# Substitutions in an antibody against a MoaD/ThiS family protein

The target is a MoaD/ThiS family protein from Rheinheimera, a member of a group of small sulfur carriers.

Target sequence, possibly a single domain: MNQAPVTEVLFFASLREAMQIGNLKLTLTKPVEVKDLILMIAGQSALFAAALTERELLVAINEQLASQQSMVQPGDTIALFPPVTGG

Starting antibody Fv: VH: QVQLQQSGPGLVKPSQTLSLTCGISGDSVDGSKATNNWLRQSPSRGLEWLGRTSYKPEWRNDYAVSMKSRITINPDTSRNQFSLQLNSVTPEDTAVYYCARLRIIEEPYYATVEQVWGRGTLVTVSS VL: QSVLTQPPSASGTPGQRVTISCSGSSSNIEENLVNWYQQVPGKPPKLLIYYDFIRLSGVSDRFSGSKSGTSASLAISGLQSEDEADYYCEAYDDSLKENVFGGGTKLTVL

The predicted pose of the binder on its target:
Amino acid sequence: MNQAPVTEVLFFASLREAMQIGNLKLTLTKPVEVKDLILMIAGQSALFAAALTERELLVAINEQLASQQSMVQPGDTIALFPPVTGG
Amino acid sequence: QVQLQQSGPGLVKPSQTLSLTCGISGDSVDGSKATNNWLRQSPSRGLEWLGRTSYKPEWRNDYAVSMKSRITINPDTSRNQFSLQLNSVTPEDTAVYYCARLRIIEEPYYATVEQVWGRGTLVTVSS
Amino acid sequence: QSVLTQPPSASGTPGQRVTISCSGSSSNIEENLVNWYQQVPGKPPKLLIYYDFIRLSGVSDRFSGSKSGTSASLAISGLQSEDEADYYCEAYDDSLKENVFGGGTKLTVL
Repeated sequence: MNQAPVTEVLFFASLREAMQIGNLKLTLTKPVEVKDLILMIAGQSALFAAALTERELLVAINEQLASQQSMVQPGDTIALFPPVTGG
Repeated sequence: QVQLQQSGPGLVKPSQTLSLTCGISGDSVDGSKATNNWLRQSPSRGLEWLGRTSYKPEWRNDYAVSMKSRITINPDTSRNQFSLQLNSVTPEDTAVYYCARLRIIEEPYYATVEQVWGRGTLVTVSS
Repeated sequence: QSVLTQPPSASGTPGQRVTISCSGSSSNIEENLVNWYQQVPGKPPKLLIYYDFIRLSGVSDRFSGSKSGTSASLAISGLQSEDEADYYCEAYDDSLKENVFGGGTKLTVL
């Protein structure tokens, strides 16, 4: 039985291409900063680390533009995407 | 206040190299959370993104797939500018060329995007 | 021909609401984010809408974006004379592996 809500991280544009997946689902037990969530994902593989650290990223939490210091609550939907012009 | 100043010739002959420069004032070309972009616009092809250069923590260049074989974008930290070189031009490359800088402004709980555009440079490719 | 299709023109009178459409496909609009630009004649483009519906700082709340399936829309409420401009949609295309733009819509305020 899953007691914690699913937190979903979505990847778009050239970031999705570099990640080779469109999303990840995580179970968070407590709030974390976006930057720490990115580090957690980057730690899963060298591919993810390269994709997430080699470019500027914009963040939306539940479809609202956020910063890397913003808090992610368990169950949030996070979108990561490169800066608009050029994907 | 950040501003962009474009310079470069308005007429280029076919098969030559188009070269443009975008100077930045009020911010550094190697500033983190920023991208330095080139775009162009023509009646026949409309609006197109050409490429960008950004520093994180090394210089990273991204080019449109369609332009990749002909384009180079170079930052110049000493002059605080970034350039566009497009090789082997044809009349299809006639367009107004724009530089644009987007920077992510992060606050403790939200972010905004600052955008600054050059005025544009008409480049005509003609013999 | 543009990968994203926009009507070539649109019009309205001051105070009205106008909608500008952008039609794409499953390889771009459906799976990726849509951006909207405004270009006043003689000036560079200006980014208005980011991530389908997020307004950039300084953009009036009269502008809003929406998306359904393979189509996106820019709505302008309370139309004003200064809204007279060209409007472009943009999205990343997974097949071409680059951003694609609509052909633009010329909005006239009557």

Residues are numbered sequentially along each chain, not by an antibody scheme. The site spans target residues Phe12 to Glu17, much of Thr53 to Ser70, and the stretch from Ala79 to the terminal Gly87.

All structures and binding outcomes here are computed predictions, not measurements. Each variant is built on and compared with the current lead, initially the starting Fv, and its substitutions carry forward only if it becomes the lead.

## VL p.Asn32Thr

Asn32 in CDR-L1 hydrogen-bonds to target Arg16 and the backbone of target Ala13. VL p.Asn32Thr is expected to lower affinity sharply. No reliable pose emerges, but the shorter, branched threonine may be unable to reach both partners.

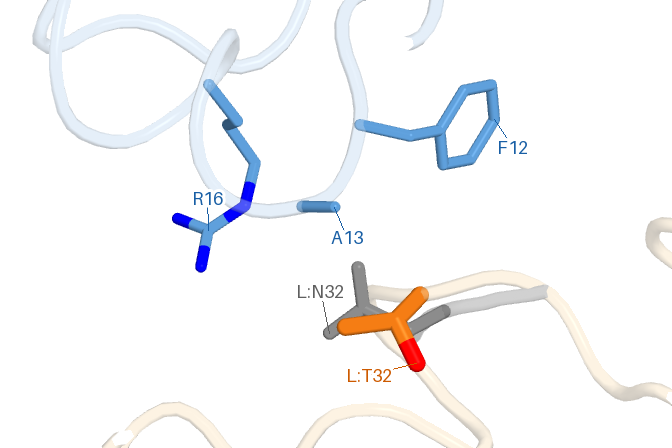
VL p.Asn32Thr near target Phe12, Ala13 and Arg16, with the old side chain gray, the new one orange and target residues blue. These views use one predicted model apiece and draw its polar contacts as dashes; the discussion ignores those that don't recur across predictions.

## VH p.Lys56Gln, VH p.Glu107Tyr and VL p.Asp94His

VH Lys56 rests against target Arg55 and Glu56, the VH Glu107 backbone bonds to target Ser67, and VL Asp94 forms a salt bridge with target Arg16. Our model suggests that this trio greatly hinders recognition. The docking is uncertain, and no single substitution can be blamed.

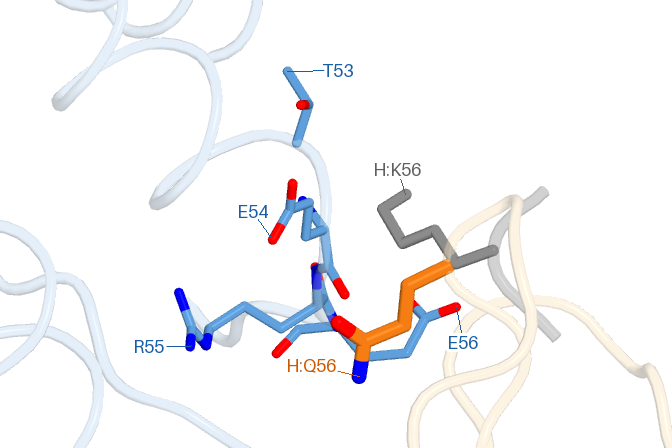
VH p.Lys56Gln, overlaid on the earlier pose, beside target Thr53 to Glu56.

## VL p.Asn35Leu

Asn35 in CDR-L1 lies against target Val84. Put simply, VL p.Asn35Leu is predicted to leave the binder sticking about as before. Leucine keeps that contact and VL Glu90 gains a hydrogen bond to target Thr85, but the greasier side chain brings no evident benefit.

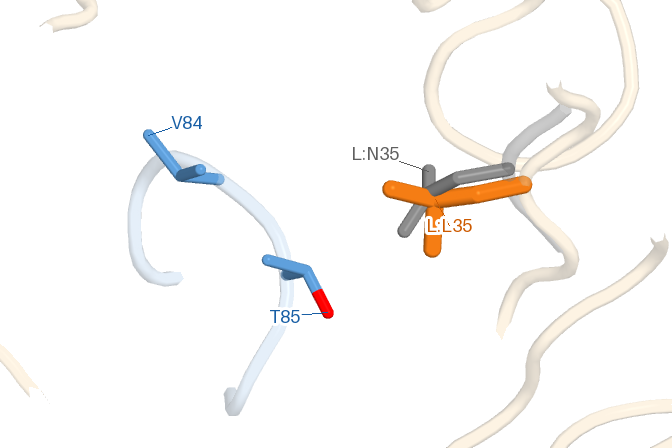
VL p.Asn35Leu beside target Val84 and Thr85.

## VL p.Asp94Gln

This substitution neutralizes the CDR-L3 partner of target Arg16. It is expected to leave affinity essentially intact. Glutamine only grazes target Arg16 and Glu17, and VL Tyr51 loses target Phe12. The salt bridge seems dispensable, perhaps because VL Glu31 also pairs with that arginine.

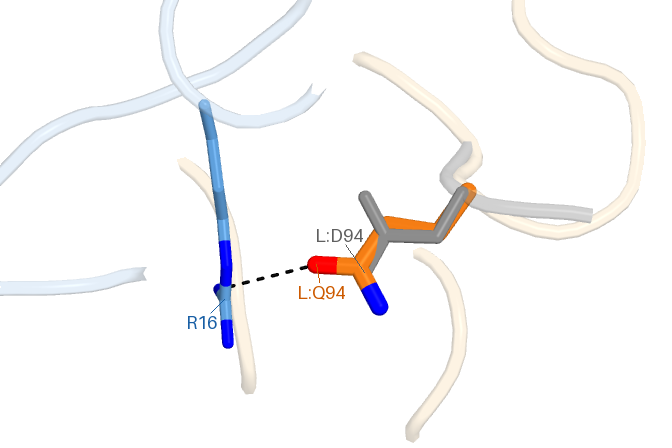
VL p.Asp94Gln beside target Arg16.

## VH p.Glu106Thr, VL p.Glu31Gln and VL p.Asn32Leu

VH Glu106 contacts target Ser67 and Gln68, bonding to the latter's backbone, while VL Glu31 and Asn32 hold target Arg16. Our model suggests that these substitutions severely weaken recognition. There is no trustworthy pose to inspect, though losing Asn32 again could be explanation enough.

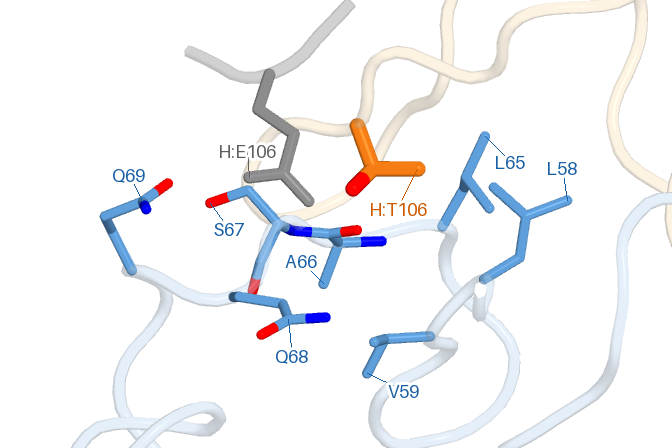
VH p.Glu106Thr, overlaid on the earlier pose, near target Leu58 and Leu65 to Gln69.

## VH p.Asn37Ile, VH p.Lys56Gln and VL p.Tyr50Phe

VH Asn37 touches target Thr85, VH Lys56 meets target Arg55 and Glu56, and the framework residue VL Tyr50 covers target Leu65, Phe81 and Val84. The variant is predicted to stick less tightly. Each substitution removes a polar group or charge, but with the pose unresolved, the cause stays open.

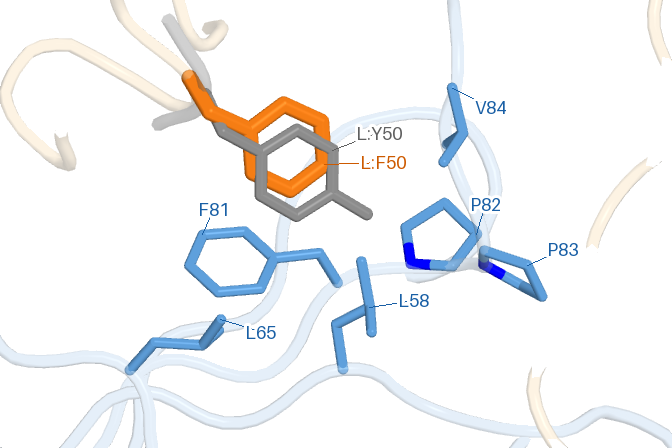
VL p.Tyr50Phe near target Leu58, Leu65 and Phe81 to Val84.

## VH p.Thr35Val, VL p.Phe53Asn and VL p.Tyr92Asn

VH Thr35 sits against target Pro83, VL Phe53 against target Glu63, and VL Tyr92 against target Ala13 and Ser14. The combination is expected to lower affinity greatly and yields no dependable pose. Removing two aromatic rings plausibly costs packing surface.

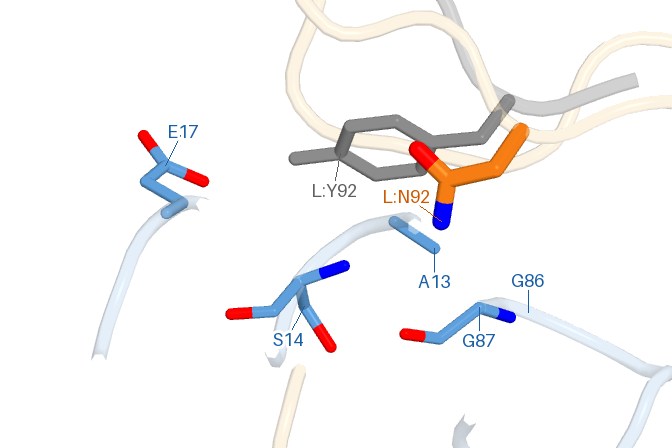
VL p.Tyr92Asn, overlaid on the earlier pose, near target Ala13, Ser14, Glu17, Gly86 and Gly87.

## VH p.Ser54Tyr

Ser54 in CDR-H2 has no stable contact with the target. Our model suggests that VH p.Ser54Tyr enhances recognition, and this variant becomes the current lead.

Tyrosine hydrogen-bonds to the backbone of target Glu54 and lies against target Arg55, probably because its long, hydroxyl-tipped ring spans a gap that serine cannot. VH Arg60 also packs against target Glu54 and escapes the like charge of target Arg55, although VH Arg52 loses its bond to target Thr85.

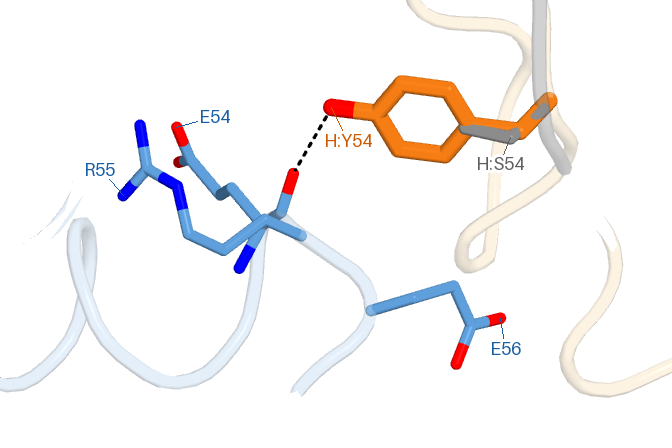
VH p.Ser54Tyr beside target Glu54, Arg55 and Glu56.

## VH p.Lys56His, p.Leu102Glu and p.Ile104Tyr

In the current lead, Lys56 forms a salt bridge with target Glu56, Leu102 touches target Val84 and Thr85, and Ile104 meets target Leu58. Put simply, this set is predicted to loosen binding.

His56 and Glu102 make new hydrogen bonds and Tyr104 keeps its partner, but the salt bridges from VH positions 56 and 60 disappear, while VH Lys33 gains one. Burying glutamate beside target Pro83 and Val84 may cost more than its bonds repay.

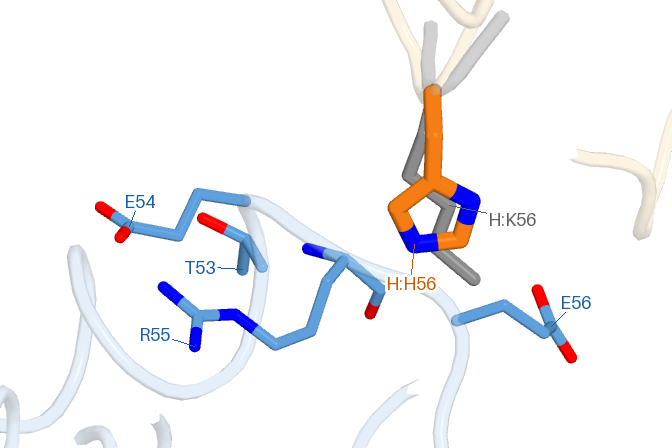
VH p.Lys56His beside target Thr53 to Glu56.

## VH p.Pro108Asp

Pro108 in CDR-H3 only brushes target Ser67, Gln69 and Ser70. VH p.Pro108Asp is expected to leave affinity about the same. Its backbone bonds to target Ser67 while that of VH Glu107 lets go, which looks like an even trade.

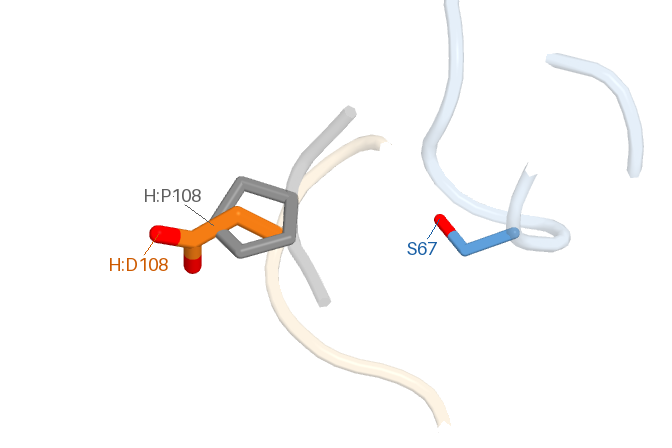
VH p.Pro108Asp beside target Ser67.

## VH p.Thr35Ile, p.Arg103Lys and p.Tyr110Thr

Thr35 now skims target Glu56 and Pro83, Arg103 has no steady partner, and Tyr110 lightly touches target Leu65 to Ser67 and Ser70. Our model suggests that this trio improves recognition, so all three carry forward in the new lead.

The bulkier Ile35 packs against target Glu56 and Pro83, Thr110 bonds to the backbone of target Leu65, and Lys103 stays out of contact. VH Arg52 and VL Tyr37 bond to target Thr85. A closer fit at 35 and 110 is a plausible reason, but neither is tested alone.

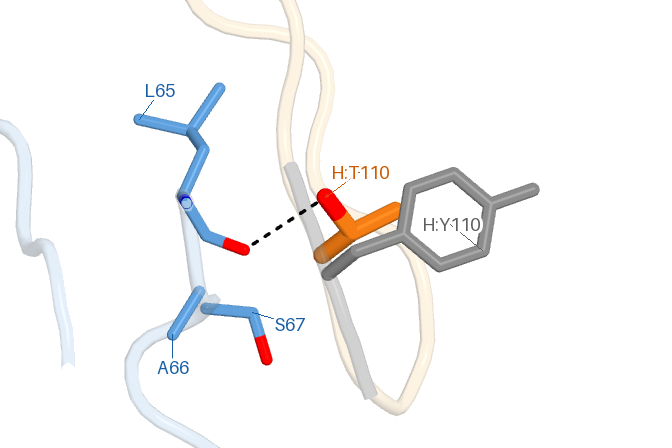
VH p.Tyr110Thr beside target Leu65, Ala66 and Ser67.

## VH p.Arg52Tyr

Arg52 in CDR-H2 hydrogen-bonds to the backbone of target Thr85. VH p.Arg52Tyr is predicted to make the binder stick less tightly. Tyrosine leans on target Val84 instead, and VH Leu39 and VL Tyr37 lose target Thr85. The target's tail apparently fits better against a flexible hydrogen-bond donor than a rigid ring.

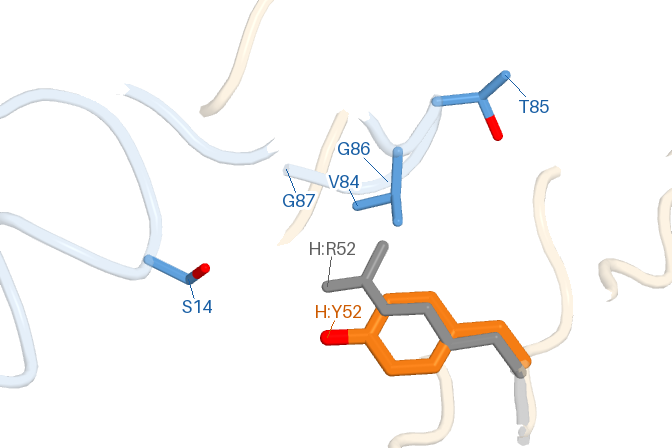
VH p.Arg52Tyr near target Ser14 and Val84 to Gly87.

## VH p.Tyr54His, VL p.Leu33Ile and VL p.Lys97Leu

VH Tyr54 engages target Glu54 and Arg55, VL Leu33 packs against target Phe12 and Phe81, and VL Lys97 grazes target Glu17. These substitutions are expected to lower affinity. Ile33 keeps both partners and Leu97 settles against target Glu17, but His54 hardly reaches the target, making the lost tyrosine a likely contributor.

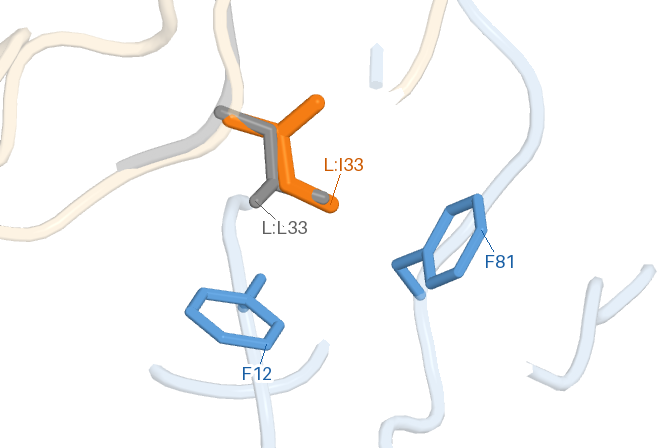
VL p.Leu33Ile beside target Phe12 and Phe81.

## VH p.Arg60Tyr, VH p.Thr110Arg and VL p.Tyr50Ser

VH Arg60 pairs with target Glu54, VH Thr110 bonds to target Leu65, and VL Tyr50 covers target Leu65, Phe81 and Val84. Our model suggests that this combination hinders recognition. Tyr60 cannot form the salt bridge, Arg110 loses the hydrogen bond, and Ser50 retains only target Val84. Any of these losses could matter.

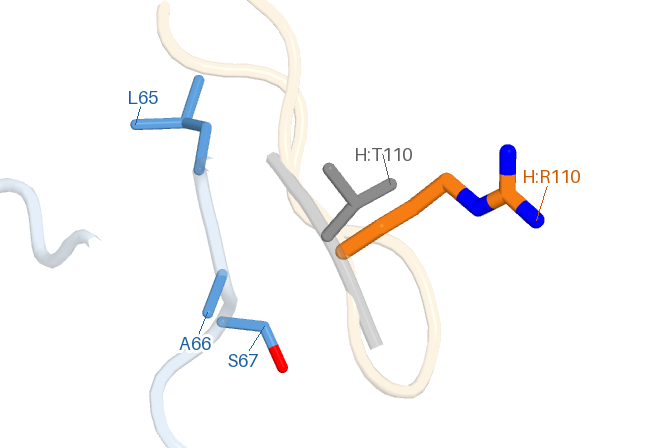
VH p.Thr110Arg beside target Leu65, Ala66 and Ser67.

## VH p.Pro108Arg, p.Thr110Ile and p.Thr112Leu

In CDR-H3, the Pro108 backbone now bonds to target Ser67, Thr110 bonds to target Leu65, and Thr112 skims that leucine. Put simply, the predicted grip is weaker. Arg108 keeps the backbone bond and Leu112 remains peripheral, but Ile110 loses its bond, possibly because it lacks a hydroxyl.

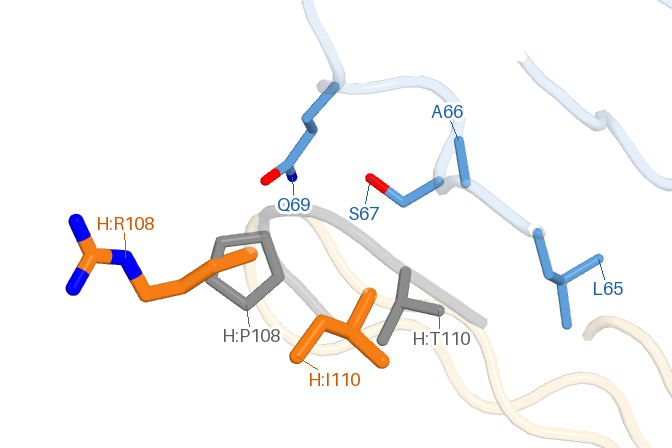
VH p.Pro108Arg and p.Thr110Ile near target Leu65 to Ser67 and Gln69.

## VH p.Tyr54Gln, p.Glu106Arg and p.Thr112Trp

Tyr54 holds target Glu54 and Arg55, Glu106 holds target Ser67 and Gln68, and Thr112 grazes target Leu65. This set is expected to reduce affinity sharply. The pose shifts, Gln54 disengages, Trp112 adds little, and Arg106 turns to target Glu56, which VH Lys33 and Ile35 release. The new salt bridge seems poor compensation.

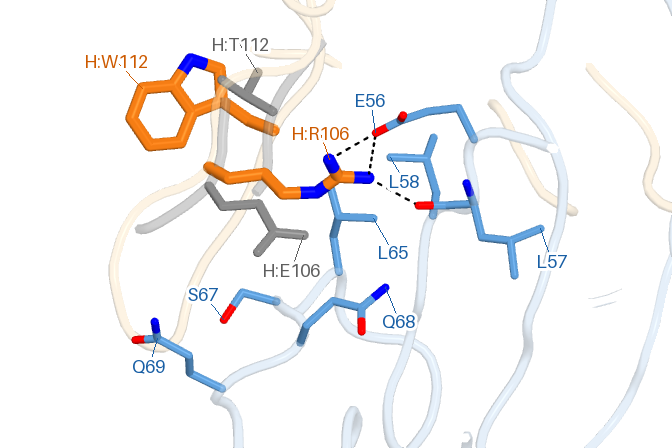
VH p.Glu106Arg and p.Thr112Trp near target Glu56 to Leu58, Leu65 and Ser67 to Gln69.

## VH p.Glu106Lys

Here the charge facing target Ser67 and Gln68 is reversed on its own. Our model suggests that this impairs recognition. Lysine finds no lasting partner. Glutamate can probably accept a hydrogen bond from the target backbone, which neither lysine nor arginine can do and threonine may be too short to do.

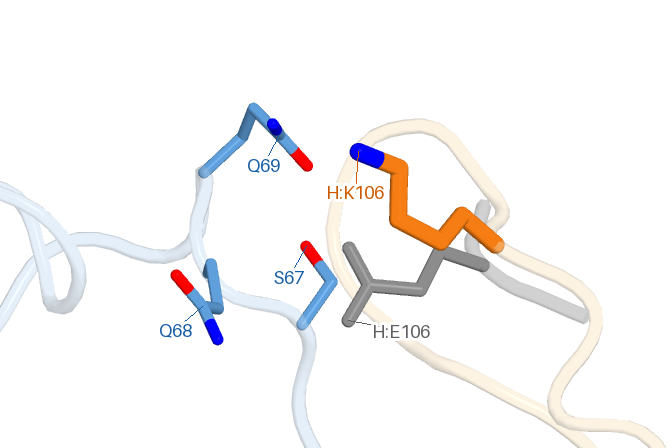
VH p.Glu106Lys near target Ser67, Gln68 and Gln69.

## The resulting design

The best design carries VH p.Thr35Ile, p.Ser54Tyr, p.Arg103Lys and p.Tyr110Thr, with VL unchanged. It is predicted to bind far better than the starting Fv, with moderate confidence in the modelled interface.

Final sequence: VH: QVQLQQSGPGLVKPSQTLSLTCGISGDSVDGSKAINNWLRQSPSRGLEWLGRTYYKPEWRNDYAVSMKSRITINPDTSRNQFSLQLNSVTPEDTAVYYCARLKIIEEPYTATVEQVWGRGTLVTVSS VL: QSVLTQPPSASGTPGQRVTISCSGSSSNIEENLVNWYQQVPGKPPKLLIYYDFIRLSGVSDRFSGSKSGTSASLAISGLQSEDEADYYCEAYDDSLKENVFGGGTKLTVL

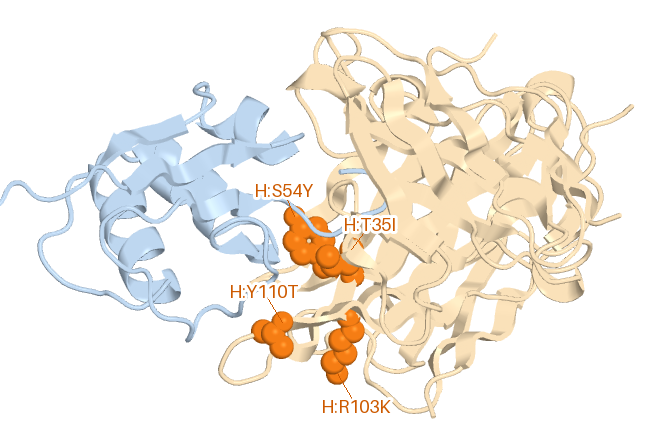
The final complex, with the target pale blue, the binder pale orange and side chains that differ from the start as orange spheres.

## What this target wants from a binder

The predictions favor polar side chains that reach the target's exposed backbone: VL Asn32 at target Ala13, VH Tyr54 at target Glu54, VH Glu106 at target Gln68 and VH Arg52 at target Thr85. Each is supported by a single substitution.

Grouped substitutions give weaker support for a small hydroxyl at VH 110, isoleucine at VH 35, positive charges at VH 56 and 60 facing target Glu56 and Glu54, and aromatic rings at VL 50, 53 and 92. In the model, VL Leu33, Tyr50 and Tyr51 cover the hydrophobic patch around target Phe81.

VL 35, VL 94 and VH 108 appear to tolerate some change. The predictions argue against replacing VL Asn32, putting a positive charge at VH 106 or tyrosine at VH 52, and giving up backbone hydrogen bonds for extra bulk.